The starting design was an antibody Fv directed at a PqqD family protein from an unclassified Rathayibacter.

Target (possibly one domain of the protein): MTTVDPGALDHAVWARSDQLAFVEDDTEAVLLDLLSPFPVPLVLKGTAHAIWRRLEHPSTTVEILAGLADEYGVPREVLEEDVLSFLLQLSTADVVHRLPSR

Starting design: VH: QVQLQQPGAELVKPGASVKLSCKASGYSYFLDLMNWVKQRPGQGLEWIGNVLRGYGYPNYNEKFKNKATLTVDTSSSTAYMQLSSLTSDDSAFYYCVRTDHMGRFYWGQGTLVTVSA VL: EIVMTQAAPSVPVTPGESVSISCRSSKSVKDSDGNNVLNWFLQRPGQSPQLLIYRASNRASGVPDRFSGSGSETAFTLRTSRVEAEDVGVYYCMQNLQGRWTFGSGTKLELK

Structure prediction before any mutation:
């Protein structure tokens, strides 16, 4: 019998980096890493911007997925792979951080 | 700026099918819904359904699930609605309406479908 | 299934007067984030609907500040002060909770 593994990062808590300055409008956020020795503006559009907006307060992977799934009227599994991929990309870019253990 | 291009009119016979297109331009977002809305002349607005861009996941108003088929071609940024088994009750303006990830609405100019023998 | 009710099919007004248009939903339109996903559109003759108000009270870009929206959960009001000739048309409320839409039947604003 095949089992389905639960999401490994479901309970990971994501938060916006507090080292950023940003401005935001209806379509995008423009971020600047204040601690970077080579500060280049990072522009968040589309899905990345949508995820950024979900992180106004620290949120778990499950909470982010539930909010997006509810907003767009789709099952969580439709979005899961892409949302997690973008969270990890944003973490690599130091835009969001996974908070220390809970 | 997002612009939606719809053909102006379609003349079709009863019992046939028609496939309406809605091409998006200036549009780069993935978490967007493409909605379809019916409006008979002089009457109100009815939501038909939508498709989540990039995923092809449709939602239908139950009233239309046996009438309309909603699809998207992500490579051309074009959404489609096929209406089947056409009757005079299907004669209406049909709008495509994009909802962006900020909750804004962008309306096409509509396609007038006329079902006539 | 959320039914949107606009009790008044038309509202006659004199230019310069204030007018309120009501909309009620059969269920709460509050999403999991606490936002009321209730929108107001104006459809002028021969045109596509134009967004006026989103999330119950937020004016869309380019909409005159004489338009305002209020209400929560199941009861909502669109108000316009100092009605102008360009305000003539049909006003629709619409909820889009969970990406599913329901329109009210519309309220036509007519100049006396």
């Amino acid at each position: 019998m095949t089992t389905v593994d639960p999401g490994a990062l479901d309970h990971a808590v994501w938060a916006r980096s507090d080292q950023l300055a940003f401005v935001e409008d209806d379509t995008e956020a423009v971020l600047l890493d204040l601690l970077s020795p080579f500060p280049v503006p990072l522009v968040l559009k589309g899905t990345a911007h949508a995820i950024w907006r979900r992180l106004e307060h620290p949120s778990t992977t499950v909470e982010i997925l539930a909010g997006l799934a509810d907003e767009y009227g789709v099952p969580r599994e439709v979005l899961e792979e892409d949302v997690l991929s973008f969270l990890l990309q944003l973490s690599t870019a130091d835009v969001v951080h996974r908070l220390p253990s809970r | 700026q997002v612009q939606l291009q719809q053909p102006g009119a379609e003349l079709v016979k009863p019992g046939a099918s028609v496939k309406l297109s809605c091409k998006a331009s200036g549009y780069s977002y993935f978490l967007d819904l493409m909605n379809w809305v019916k409006q008979r002349p002089g009457q109100g607005l009815e939501w038909i359904g939508n498709v989540l861009r990039g995923y092809g996941y449709p939602n239908y108003n139950e009233k239309f699930k046996n009438k309309a088929t909603l699809t998207v071609d992500t490579s051309s940024s074009t959404a489609y609605m096929q209406l089947s088994s056409l009757t005079s009750d299907d004669s209406a303006f049909y709008y495509c309406v994009r909802t962006d990830h900020m909750g804004r609405f962008y309306w096409g100019q509509g396609t007038l479908v006329t079902v006539s023998a | 299934e959320i039914v949107m009710t606009q009790a008044a099919p038309s509202v006659p007004v004199t230019p310069g007067e204030s007018v309120s248009i009501s909309c009620r939903s059969s269920k709460s339109v509050k999403d999991s984030d606490g936002n009321n996903v209730l929108n107001w559109f104006l459809q002028r003759p021969g045109q596509s609907p134009q967004l006026l108000i989103y999330r119950a009270s937020n004016r869309a870009s380019g909409v005159p500040d004489r338009f305002s929206g209020s209400g929560s959960e199941t009861a909502f009001t669109l108000r316009t002060s100092r009605v102008e000739a360009e305000d003539v048309g049909v006003y629709y409320c619409m909820q889009n909770l969970q990406g599913r839409w329901t329109f009210g039947s519309g309220t036509k604003l007519e100049l006396k």

All structures and outcomes here come from a prediction model's picture of the interface, with nothing measured in a lab. Residues are numbered sequentially along each chain, without an antibody numbering scheme.

The heavy chain made most of the contacts. Its CDR-H1 and CDR-H2 covered target G46, T47 and the stretch from Y72 to D82, while CDR-H3 reached target D26, T27, H49, A50 and R53. The light chain added hydrogen bonds to target D70 and a salt bridge to target R54.

## Trial 1: heavy-chain L31E/Y57F

Heavy-chain L31 rested against target T47 and Y72, with a backbone hydrogen bond to the latter. Heavy-chain Y57 lay across target V74, P75 and V78. With both swapped, predicted affinity decreased sharply, and the model could not place the antibody reliably. A charge among largely nonpolar neighbours is a plausible cause, although the loss of the tyrosine hydroxyl was not tested separately.

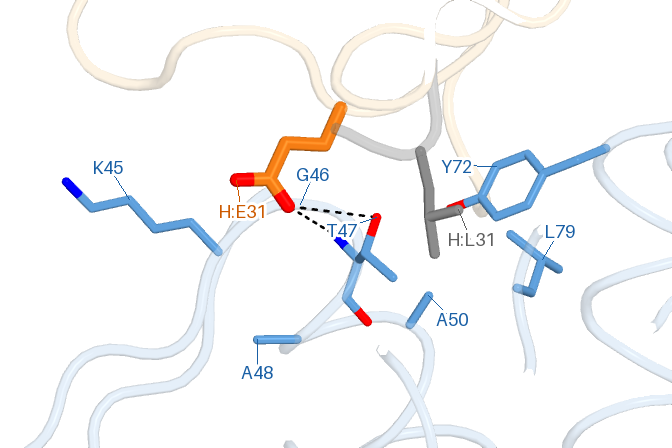
Heavy-chain L31E is shown with the old side chain in gray, the new one in orange and target residues, including T47, Y72 and L79, in blue. Throughout, dashed lines are the polar contacts of just the one model drawn; the description keeps to bonds found in a majority of the models.

## Trial 2: heavy-chain L33H, light-chain S32I

Heavy-chain L33 touched target Y72, and light-chain S32 hydrogen-bonded to target D70. The variant was predicted to bind more tightly and became the best design so far. The histidine kept the contact with target Y72 and added a hydrogen bond to its backbone. The isoleucine settled against target A66 and D70, bonding to D70 through its own backbone. Either the added hydrogen bond or the extra packing could explain the gain.

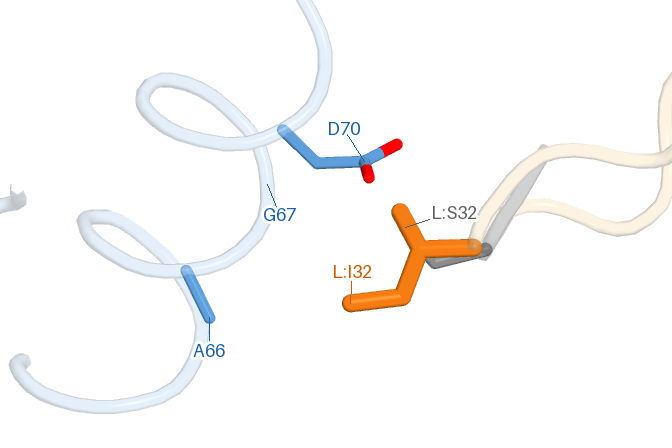
Light-chain S32I is shown beside target A66, G67 and D70.

## Trial 3: heavy-chain L31Y, light-chain I32H

Heavy-chain L31 sat against target T47 and Y72, and the new light-chain I32 against target A66 and D70. This pair was far inferior by the score and gave no dependable pose. Tyrosine may have been too bulky for the leucine's space, or histidine a poor substitute for aliphatic packing.

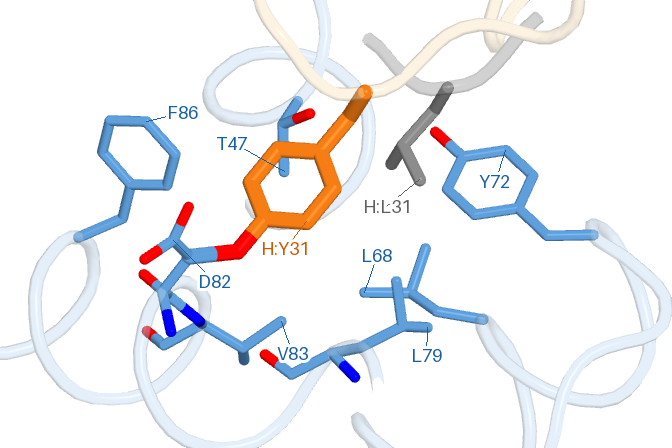
Heavy-chain L31Y is shown among target T47, L68, Y72 and L79.

## Trial 4: heavy-chain L52R

In the best design so far, heavy-chain L52 contacted target Y72 and V74. Arginine here was predicted to bind much more weakly, and the binding mode became uncertain. A long, charged side chain probably could not shed its water and fit against this hydrophobic surface.

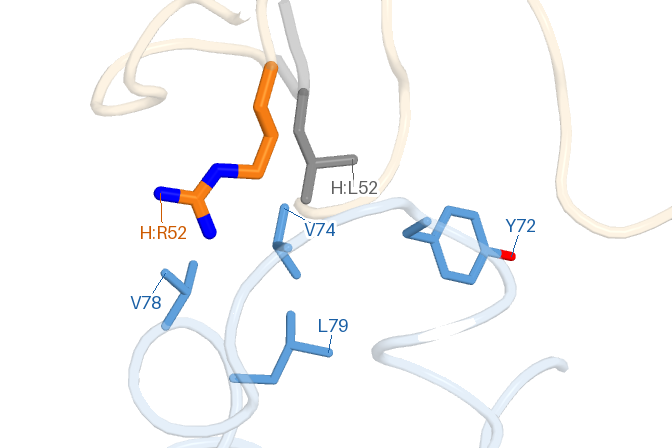
Heavy-chain L52R, laid onto the earlier design's pose, is shown near target Y72, V74, V78 and L79.

## Trial 5: heavy-chain Y57E

The ring of heavy-chain Y57 covered target V74, P75 and V78. Predicted affinity decreased steeply with glutamate, and no convincing pose emerged. Two valines and a proline offer a carboxylate little in return for desolvation, so the swap likely gave up useful packing and added a penalty.

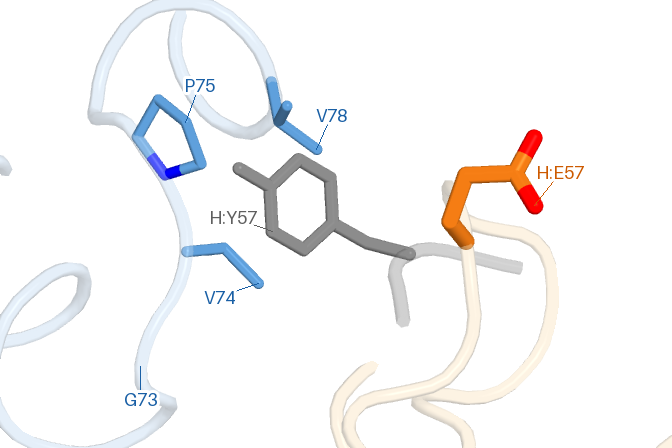
Heavy-chain Y57E is shown next to target V74, P75 and V78.

## Trial 6: heavy-chain H33F

Heavy-chain H33 leaned on target Y72 and hydrogen-bonded to its backbone. The phenylalanine variant was far inferior by the score and could not be positioned with confidence. Its ring is larger and cannot make that bond. Leucine had supported a pose without the bond in the starting design, so size or shape probably mattered too.

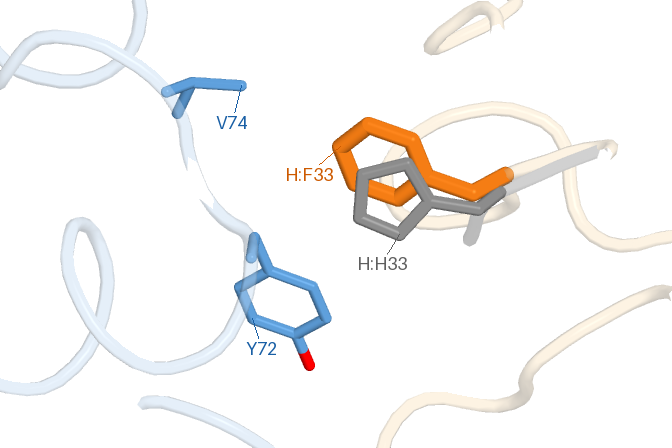
Heavy-chain H33F is shown with target Y72 and V74.

## Trial 7: heavy-chain L31N, light-chain Q98L

Heavy-chain L31 packed against target T47 and Y72, while light-chain Q98 touched target D70 and hydrogen-bonded to it. The double swap was predicted to bind far more weakly, leaving the pose unresolved. It put a polar amide at a hydrophobic contact and removed an amide from a polar one, and either mismatch could have been responsible.

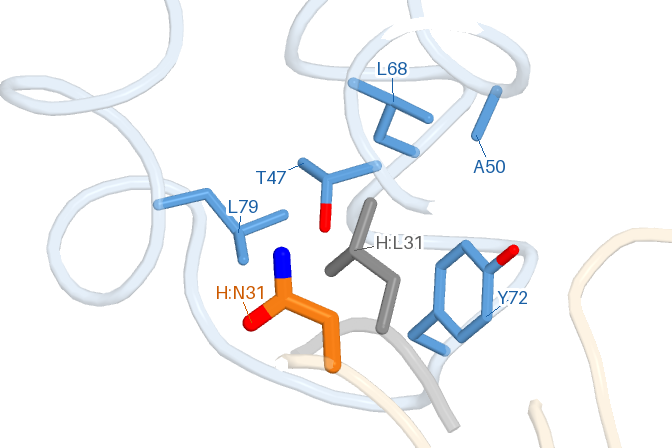
Heavy-chain L31N, laid onto the earlier design's pose, is shown near target T47, A50, Y72 and L79.

## Trial 8: heavy-chain M102N, light-chain D31T

Heavy-chain M102 contacted target D26, H49 and R53, and light-chain D31 sat close to the like charge of target D70. Predicted affinity was about the same, and neither swap was kept. The asparagine still touched target D26 and hydrogen-bonded to R53, while the threonine only grazed target D70.

Elsewhere, heavy-chain Y55 gained a hydrogen bond to target T47, and heavy-chain H101 gained one to the backbone of target D26 but lost contact with target G46 and A50. Heavy-chain D100 also came close to the like-charged target D26. The gains and losses may have cancelled.

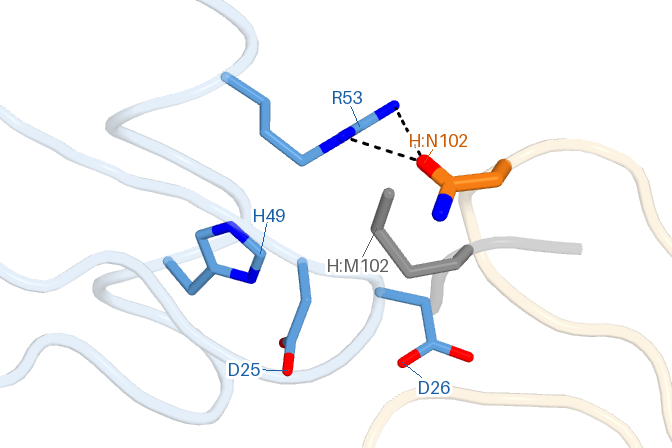
Heavy-chain M102N is shown with target D26, H49 and R53.

## Trial 9: heavy-chain L31F/R104K

Heavy-chain L31 lay against target T47 and Y72. Heavy-chain R104 touched target D26 and hydrogen-bonded to its backbone. Together the swaps brought a large decrease in predicted affinity. Yet the phenylalanine kept both contacts and also reached target A50, L68 and L79, and the lysine formed a salt bridge with target D26. Light-chain I32 lost its contact with target A66. These contacts do not readily explain so large a drop, though the bigger ring may have strained the fit.

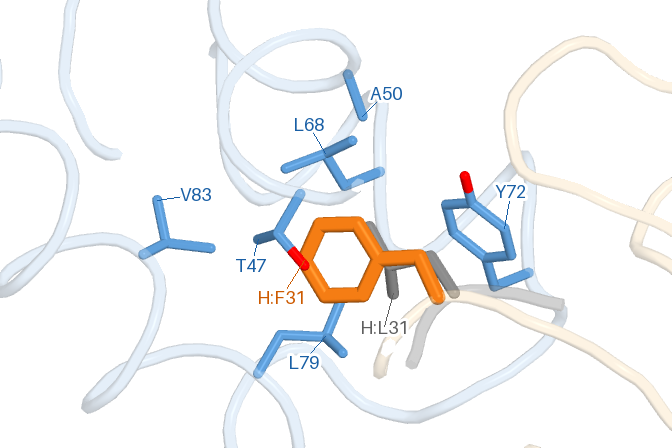
Heavy-chain L31F is shown among target T47, A50, L68, Y72 and L79.

## Trial 10: heavy-chain R104K

Heavy-chain R104, with its contact and backbone-directed hydrogen bond at target D26, was now swapped alone. The result was level by the score, and arginine stayed. Lysine again made a salt bridge with target D26, while heavy-chain H101 lost contact with target G46. Either positive side chain seemed adequate, which points to heavy-chain L31F as the main liability in trial 9.

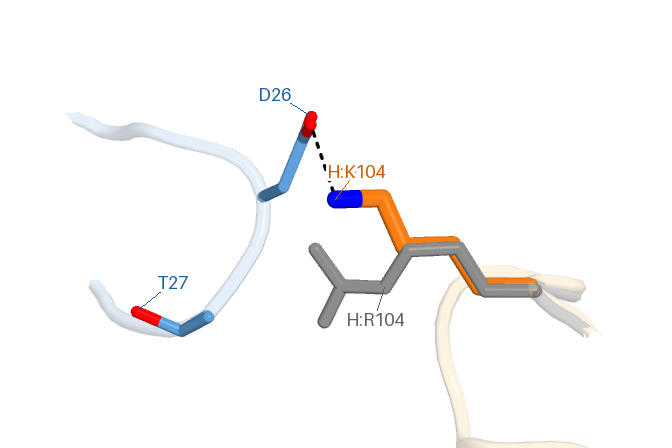
Heavy-chain R104K is shown beside target D26 and T27.

## Trial 11: heavy-chain D100R

Heavy-chain D100, in CDR-H3, had no consistent contact with the target. With arginine there, the design was predicted to bind much more tightly and became the best design so far. The arginine packed against target D26 and T27 and formed a salt bridge with D26. Reversing the charge near this acidic loop probably replaced a repulsion with an attraction.

Neighbouring contacts shifted as well. Heavy-chain Y29 gained packing on target T27 and a hydrogen bond to target H49, and heavy-chain L31 traded target T47 for G46. Heavy-chain H101 lost its contact with target G46 and its bond to H49.

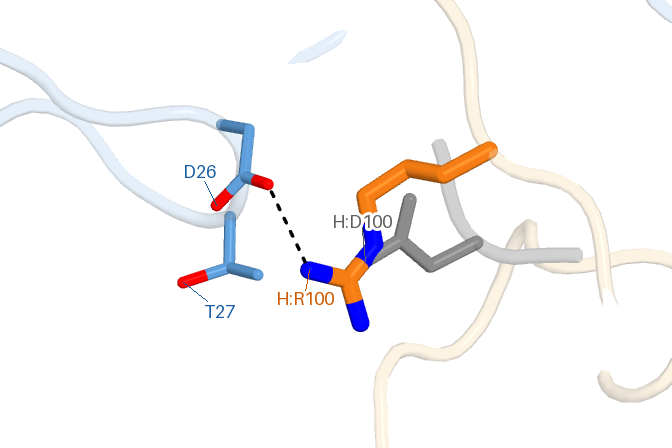
Heavy-chain D100R is shown with target D26 and T27.

## Trial 12: heavy-chain Y55W, light-chain I32L

Heavy-chain Y55 packed along target V78, L79 and D82 and hydrogen-bonded to target T47 and D82. Light-chain I32 contacted target A66 and D70. The variant was far inferior by the score. Leucine reproduced the isoleucine's contacts, and tryptophan kept all of the tyrosine's except the bond to target T47. That loss or the indole's bulk may have mattered, but neither swap was tested alone.

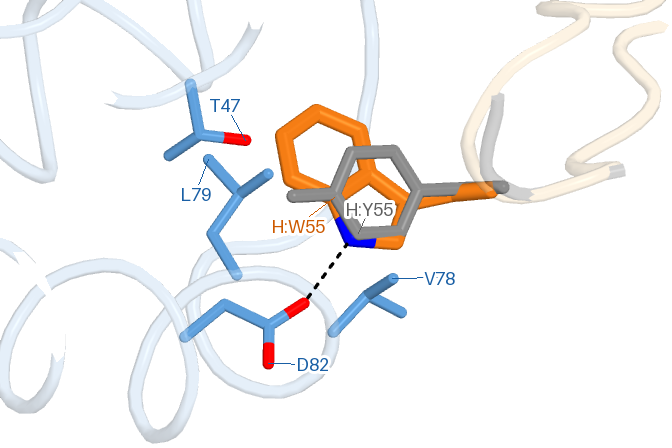
Heavy-chain Y55W is shown against target T47, V78, L79 and D82.

## Trial 13: heavy-chain T99S, light-chain G99A

Neither heavy-chain T99 nor light-chain G99 made a lasting contact with the target. Predicted affinity increased, and both swaps were carried forward. The serine also made no steady contact, and the alanine only brushed target D70, E71, Y72 and G73. The contacts leave the gain largely unexplained, though a subtle change in loop shape or flexibility is possible.

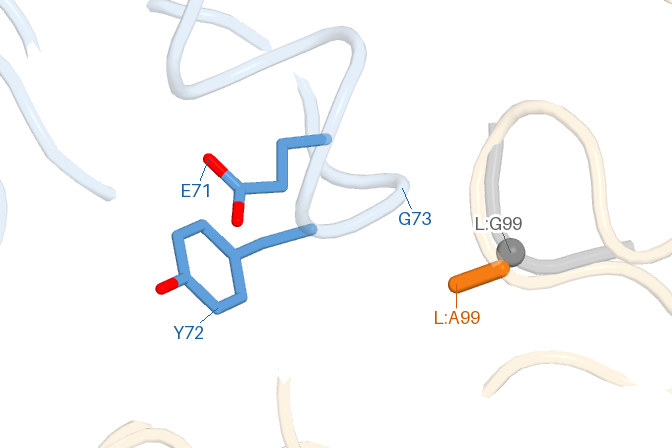
Light-chain G99A is shown near target E71, Y72 and G73.

## Trial 14: heavy-chain H33F/R104K

Heavy-chain H33 still packed on target Y72 and bonded to its backbone, and heavy-chain R104 now had a salt bridge with target D26. The pair was predicted to bind much more weakly, with no trustworthy pose. Given the single swaps in trials 6 and 10, phenylalanine was the likelier cause.

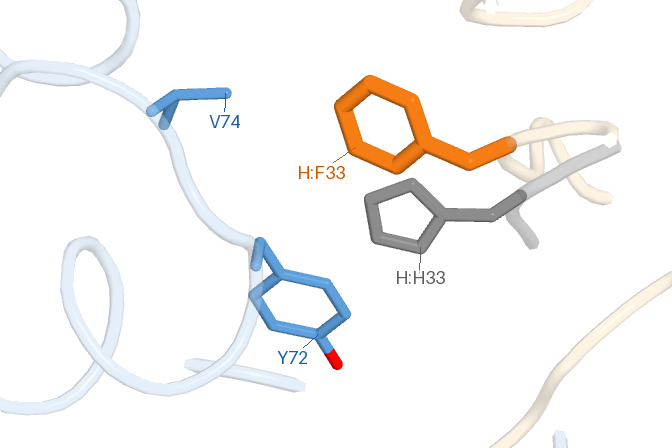
Heavy-chain H33F, laid onto the earlier design's pose, is shown by target Y72 and V74.

## Trial 15: heavy-chain Y29L

Heavy-chain Y29 touched target T27 and G46, hydrogen-bonding to the G46 backbone and to target H49. Leucine was inferior by the score. It kept only the contact with target T27, and heavy-chain R100 lost its packing on target D26. Tyrosine's reach and hydrogen bonding probably helped tie these parts of the target together.

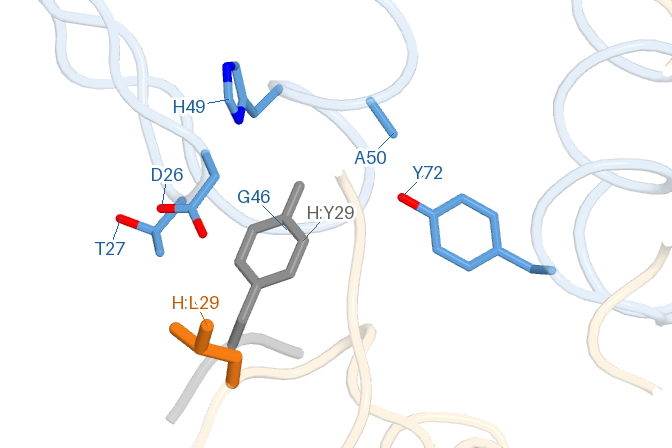
Heavy-chain Y29L is shown near target T27, G46 and H49.

## The final design and what the target favors

The best design overall came from trial 13 and carried heavy-chain L33H/T99S/D100R and light-chain S32I/G99A. It was predicted to bind far more tightly than the start, with a confidently modelled interface.

Final design: VH: QVQLQQPGAELVKPGASVKLSCKASGYSYFLDHMNWVKQRPGQGLEWIGNVLRGYGYPNYNEKFKNKATLTVDTSSSTAYMQLSSLTSDDSAFYYCVRSRHMGRFYWGQGTLVTVSA VL: EIVMTQAAPSVPVTPGESVSISCRSSKSVKDIDGNNVLNWFLQRPGQSPQLLIYRASNRASGVPDRFSGSGSETAFTLRTSRVEAEDVGVYYCMQNLQARWTFGSGTKLELK

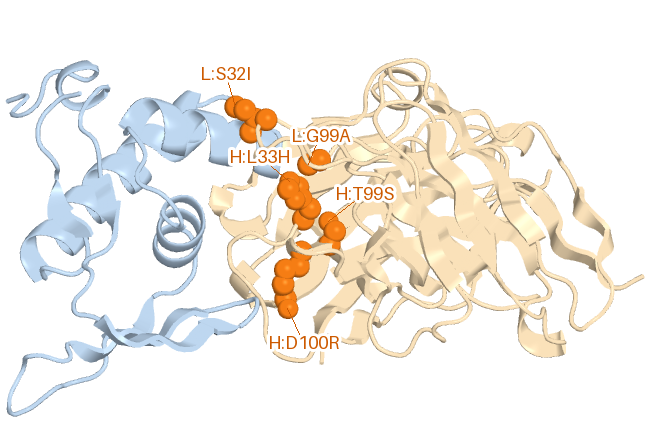
The whole final complex is shown with the target in pale blue, the binder in pale orange and the side chains that differ from the start as orange spheres.

The predictions favor positive charge facing target D26. Arginine at heavy-chain position 100 gave the only large gain, and arginine or lysine served at heavy-chain 104. They also favor close-fitting, uncharged side chains over the target surface from Y72 to L79: heavy-chain L31, L52 and Y57, with H33 bonding to the target Y72 backbone. Tyrosines at heavy-chain 29 and 55 combine packing with hydrogen bonds, the first to target G46 and H49 and the second to target T47 and D82. Light-chain I32 and Q98 suit the area around target D70, and light-chain D33 pairs with target R54, though the evidence for each is indirect.

The predictions argue against charge at heavy-chain 52 or 57, phenylalanine at heavy-chain 33 and leucine at heavy-chain 29. Every variant that replaced heavy-chain L31 with a charged, polar or aromatic residue also fared much worse, although each carried a second swap.